Mutating a nanobody against a Streptomyces VOC family protein

An arginine on a helix near the end of the target chain is the landmark of this site. The target is a VOC family protein from an unclassified Streptomyces, and the binder is a 125-residue nanobody. All structures and effects on binding described here are computed predictions, not laboratory measurements.

Target sequence: MTILKTYARLWTDDLDRALPLLEQLTGEQPHLRLAFHTVGLAAIGDFLVIAGPAEERAKYSHASATVVVEDLDALQAALVSAEATITTPVTDGPTGRFLYARHADGAGVEYVEWNPELVRRLIRA

Starting binder: QVQLVESGGGSVQAGGSLRLSCVASGDTRTIFILGWFRQAPGKEREGVAALNSIDGKTYYADSVKGRFTVSLDNAKNTVYLQMNSLKPEDTALYYCAASNVINIDLLDVKNWTYWGQGTQVTVSA

Numbering runs sequentially along each chain, without an antibody scheme. The target's arginine, Arg121, hydrogen bonds with the backbone of binder Arg29 and Ile31 in the CDR1 loop, and with Ser53 in CDR2. CDR3 lies along a target strand running from His31 to Phe36. Each round mutates the best binder so far, called the reference.

Round 1 changes phenylalanine 32 to tryptophan in CDR1 and asparagine 100 to tyrosine in CDR3. Phe32 rests on target Leu32 and Leu118, while Asn100 grazes Arg33. The variant's affinity is estimated to be close to that of the reference, which stays. Trp32 adds contacts with target His31, Arg121 and Leu122, and Tyr100 meets Pro30 and Arg33. Binder Ser53 and Ile54 lose some helix contacts, which may offset the gains.

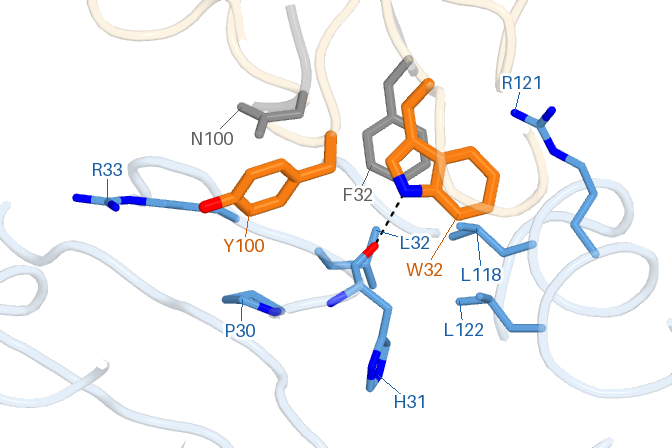
Phenylalanine 32 to tryptophan and asparagine 100 to tyrosine, with old side chains gray, new ones orange, and target residues including Leu32, Arg33 and Arg121 blue. In every panel, a dashed line is a polar contact in that particular model; only those that persist from model to model count as bonds in the text.

Round 2 changes phenylalanine 32 to glutamine and serine 53 to tryptophan, the partners of the target's leucine pair and Arg121 respectively. Carrying both, the binder is predicted to bind far worse than the reference. No reliable pose emerges. Polar glutamine probably suits the leucines poorly, and tryptophan may crowd the arginine.

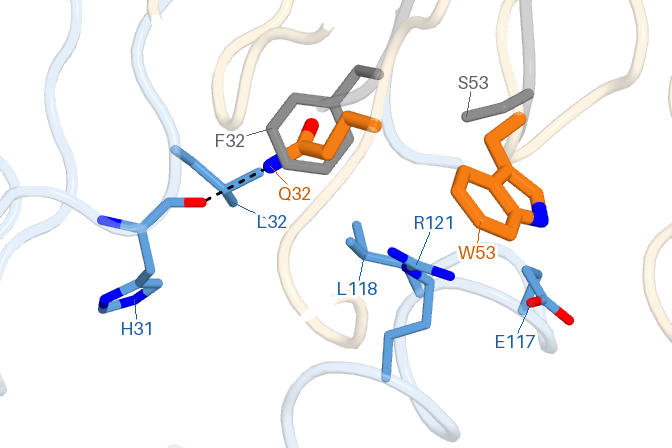
Phenylalanine 32 to glutamine and serine 53 to tryptophan, beside target Leu32, Leu118 and Arg121.

Round 3 changes phenylalanine 32 to leucine, at the same leucine pair, and asparagine 100 to lysine, near target Arg33. If these are introduced, binding is expected to weaken sharply. The binder's placement becomes uncertain. Leucine may underfill the ring's space, though lysine could also contribute.

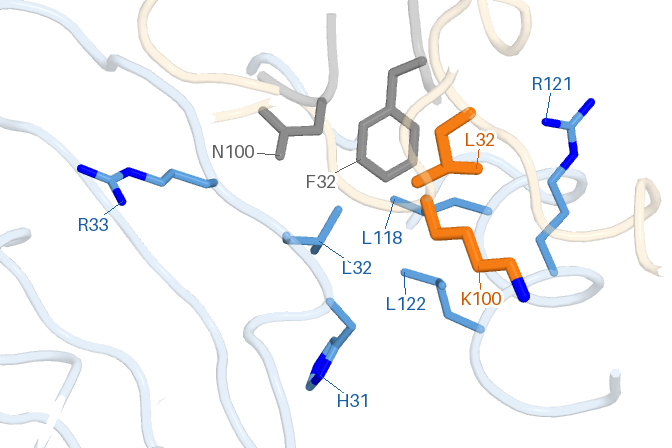
Phenylalanine 32 to leucine and asparagine 100 to lysine, with target Leu32, Arg33 and Leu118.

Round 4 changes arginine 29 to tryptophan and valine 101 to lysine. Arg29's backbone bonds to target Arg121, and Val101 sits against Arg33 and Leu34. The pair strongly disfavors binding in the prediction. There is no dependable structure to inspect, but lysine beside target Arg33 could bring like charges together.

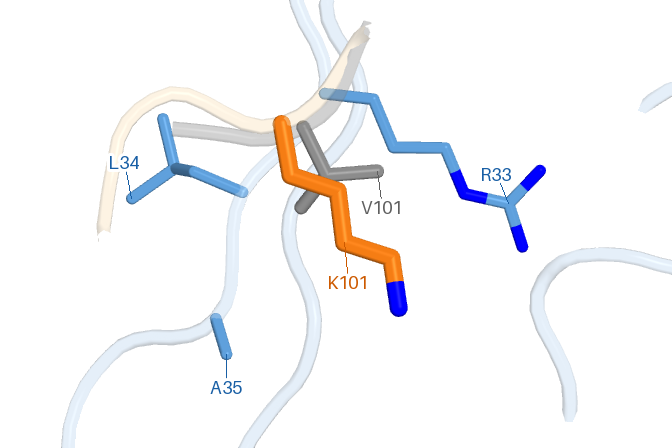
Valine 101 to lysine, near target Arg33, Leu34 and Ala35.

Round 5 changes isoleucine 54 to tyrosine and isoleucine 102 to aspartate. Ile54 contacts target Asn115, Glu117 and Arg121, while Ile102 touches Leu32 and pairs backbones with Arg33 and Ala35. Estimated affinity is far below that of the reference. The pose is unresolved; burying a charge against a partly hydrophobic strand is one plausible cost.

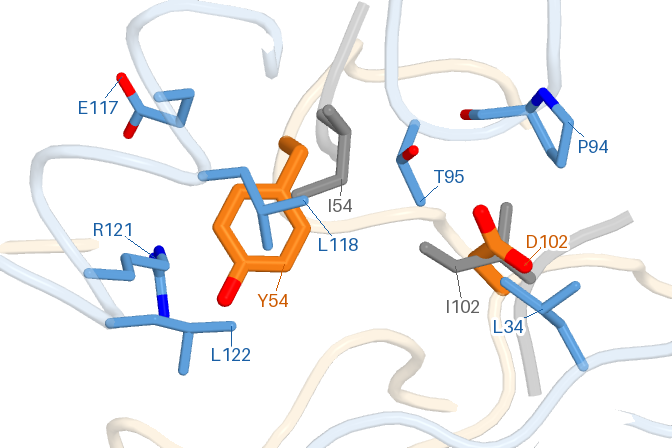
Isoleucine 54 to tyrosine and isoleucine 102 to aspartate, with target Leu34, Pro94 and Arg121.

Round 6 changes serine 53 to proline and aspartate 55 to tyrosine. Ser53 bonds to target Arg121, and Asp55 brushes Asn115. With these mutations, the binder is predicted to bind worse than the reference. Tyr55 bonds to the backbone of target Pro94, but Pro53 hardly reaches Arg121. Losing serine's hydrogen bonds probably outweighs the new contacts.

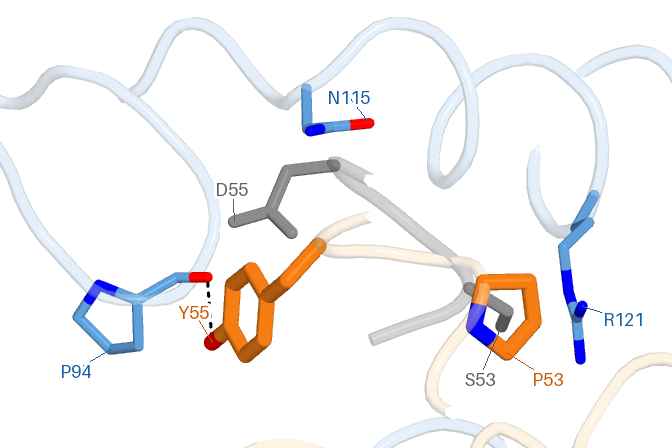
Serine 53 to proline and aspartate 55 to tyrosine, beside target Pro94, Asn115 and Arg121.

Round 7 changes serine 53 to threonine and isoleucine 54 to glycine, both at residues touching target Arg121. If these are made, modelled binding weakens. The binder cannot be placed with confidence. Glycine removes the side chain that lies against the helix and may loosen CDR2, although threonine could share the blame.

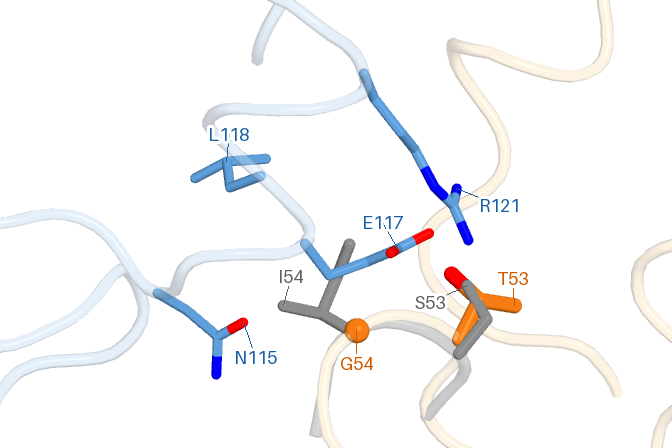
Serine 53 to threonine and isoleucine 54 to glycine, overlaid on the reference pose near target Asn115 and Arg121.

Round 8 changes serine 53 to phenylalanine, at target Arg121, and asparagine 103 to leucine. Asn103 bonds to the backbone of target Ala35 and touches Pro94. Together they are predicted to disfavor binding heavily. No trustworthy pose results. Neither new side chain can hydrogen bond, which may matter here.

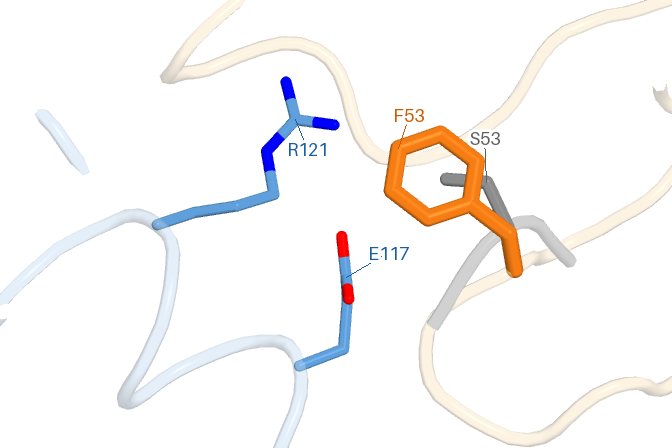
Serine 53 to phenylalanine, with target Glu117 and Arg121.

Round 9 changes asparagine 103 to histidine, by target Ala35 and Pro94, and isoleucine 104 to glutamate, where there is no lasting contact. Affinity is estimated to be higher, and this variant becomes the reference. His103 only skims Ala35, and Glu104 finds no steady partner. Binder Ile54 gains target Leu118 while Ile102 loses Leu32. These contacts do not explain the improvement.

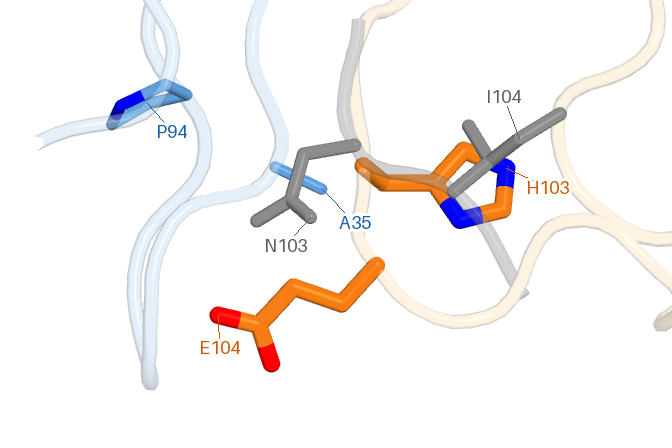
Asparagine 103 to histidine and isoleucine 104 to glutamate, near target Ala35 and Pro94.

Round 10 changes arginine 29 to proline and phenylalanine 32 to glycine. Arg29 now leans on target Arg121, and Phe32 still covers the leucine pair. This binder is predicted to bind much worse than the reference. Its position is uncertain. Glycine likely leaves the leucines uncovered, and either mutation could reshape CDR1.

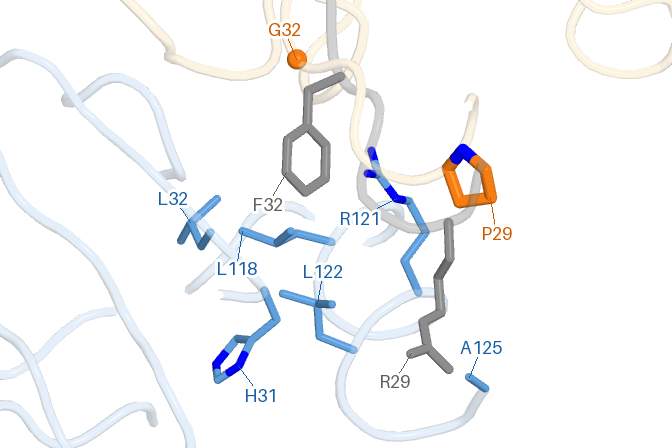
Arginine 29 to proline and phenylalanine 32 to glycine, beside target Leu32, Leu118 and Arg121.

Round 11 changes asparagine 100 to arginine and valine 101 to threonine. Asn100 lightly touches target Arg33, and Val101 lies on Arg33 and Leu34. With both introduced, predicted binding improves, and they join the reference. Local contacts are unchanged, while binder Arg29 gains a hydrogen bond to the backbone of target Arg121. Threonine's valine-like shape probably preserves the fit, but the source of the gain is unclear.

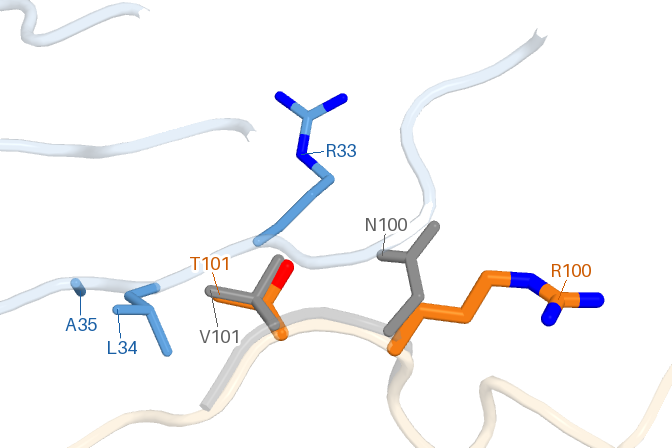
Asparagine 100 to arginine and valine 101 to threonine, with target Arg33, Leu34 and Ala35.

Round 12 changes arginine 29 to leucine and phenylalanine 32 to leucine. The old residues engage target Arg121 and the leucine pair respectively. These CDR1 mutations greatly disfavor modelled binding. No pose is dependable. As in round 3, hydrophobicity alone may be insufficient at position 32, though the mutation is again not isolated.

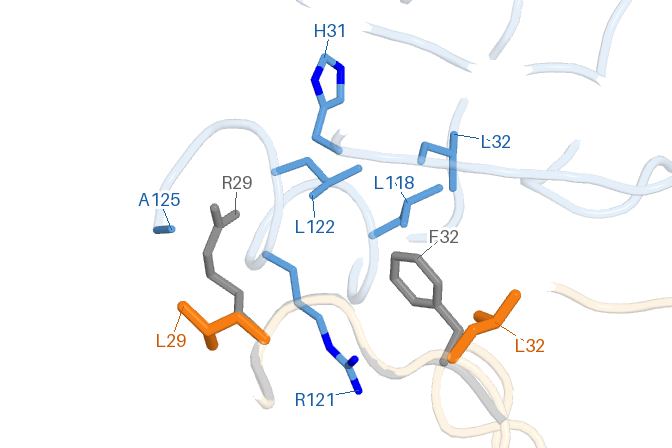
Arginine 29 and phenylalanine 32 each to leucine, overlaid on the reference pose near target Leu32, Leu118 and Arg121.

Round 13 changes isoleucine 54 to lysine and threonine 101 to tryptophan. Ile54 touches target Asn115, Leu118 and Arg121, while Thr101 meets Arg33 and Leu34. Estimated affinity falls far below the reference's. The arrangement is unresolved, but lysine may repel Arg121, and tryptophan may be too bulky against the strand.

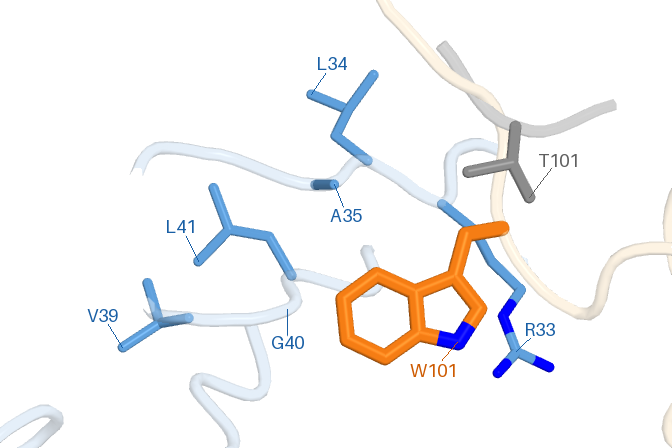
Threonine 101 to tryptophan, near target Arg33, Leu34, Ala35 and Leu41.

Round 14 changes threonine 28 to aspartate and arginine 29 to leucine. Thr28 grazes target Arg121, whereas Arg29 both rests against it and hydrogen bonds with it. Carrying these, the binder is expected to bind worse than the reference. Neither new residue keeps steady contact, suggesting that a nearby negative charge does not replace Arg29's interactions.

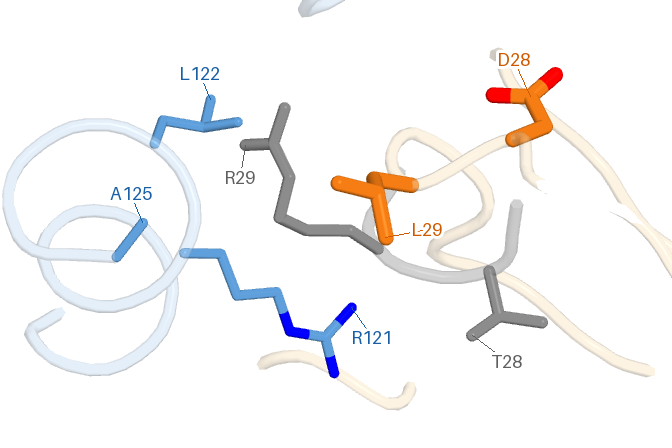
Threonine 28 to aspartate and arginine 29 to leucine, beside target Arg121, Leu122 and Ala125.

Round 15 changes isoleucine 33 to glutamate and isoleucine 102 to methionine. Ile33, in CDR1, has no lasting target contact. Ile102 pairs with the strand's backbone and now touches target Leu34. When both are introduced, computed binding improves, giving a new reference. Met102 keeps those contacts and reaches target Pro94, while Glu33 has no steady partner. Binder Glu104 now meets Phe36 and bonds to the His37 backbone, and Ile54 regains Glu117. Flexible methionine may seat CDR3 better, though Glu33 could act indirectly.

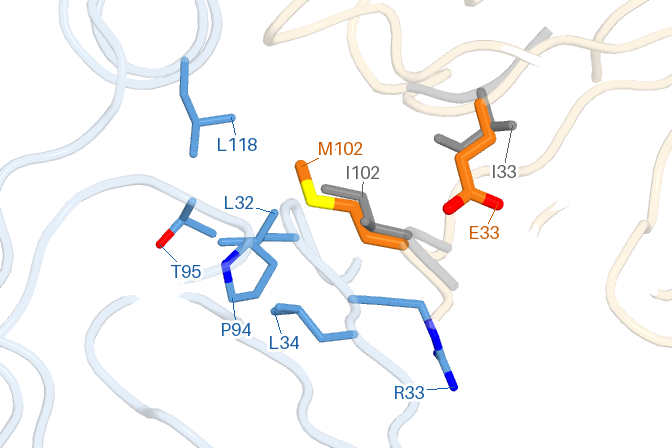
Isoleucine 33 to glutamate and isoleucine 102 to methionine, with target Arg33, Leu34 and Pro94.

Round 16 changes serine 53 to threonine and arginine 100 to asparagine. Ser53 bonds to target Arg121, and Arg100 just reaches Arg33. The pair is predicted to disfavor binding relative to the reference. Thr53 keeps the hydrogen bonds and Asn100 the glancing touch, so the contacts leave the decline unexplained.

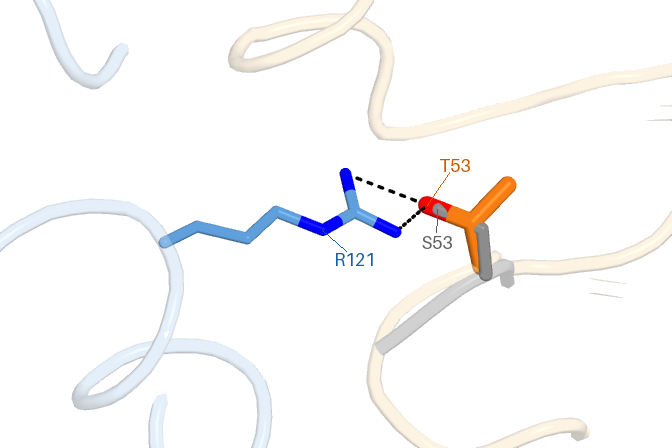
Serine 53 to threonine, beside target Arg121.

The best design comes from round 15 and is predicted to bind far better than the start. It carries Glu33, Arg100, Thr101, Met102, His103 and Glu104.

Final binder: QVQLVESGGGSVQAGGSLRLSCVASGDTRTIFELGWFRQAPGKEREGVAALNSIDGKTYYADSVKGRFTVSLDNAKNTVYLQMNSLKPEDTALYYCAASRTMHEDLLDVKNWTYWGQGTQVTVSA

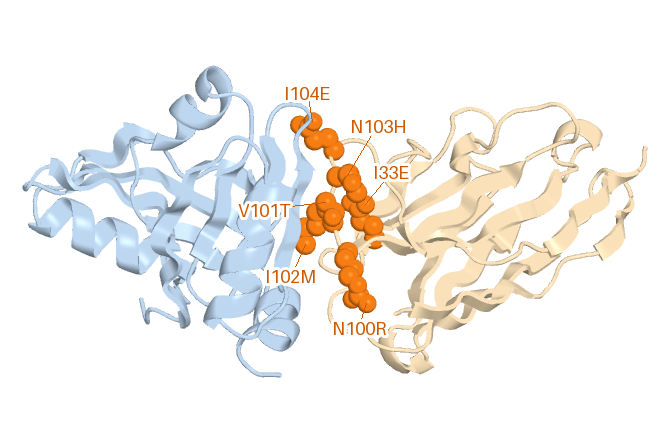
The final complex, with the target pale blue, the binder pale orange and side chains that differ from the start as orange spheres.

The predictions favor a binder that surrounds target Arg121 with Arg29, the backbone of Ile31, a small hydrogen-bonding Ser53 and a hydrophobic Ile54. They also favor an aromatic ring at binder position 32 over target Leu32 and Leu118. Along the strand, the preferred binder has a compact, branched residue at 101 and a hydrophobic one at 102, whose backbone pairs with target Arg33 and Ala35. Its Glu104 extends the interface to Phe36 and His37.

The predictions argue against replacing binder Arg29 or Ile54, removing the ring at 32, or placing proline or bulk at 53, lysine or tryptophan at 101, or aspartate at 102. Because every round pairs its mutations, each of these single-position preferences remains an inference.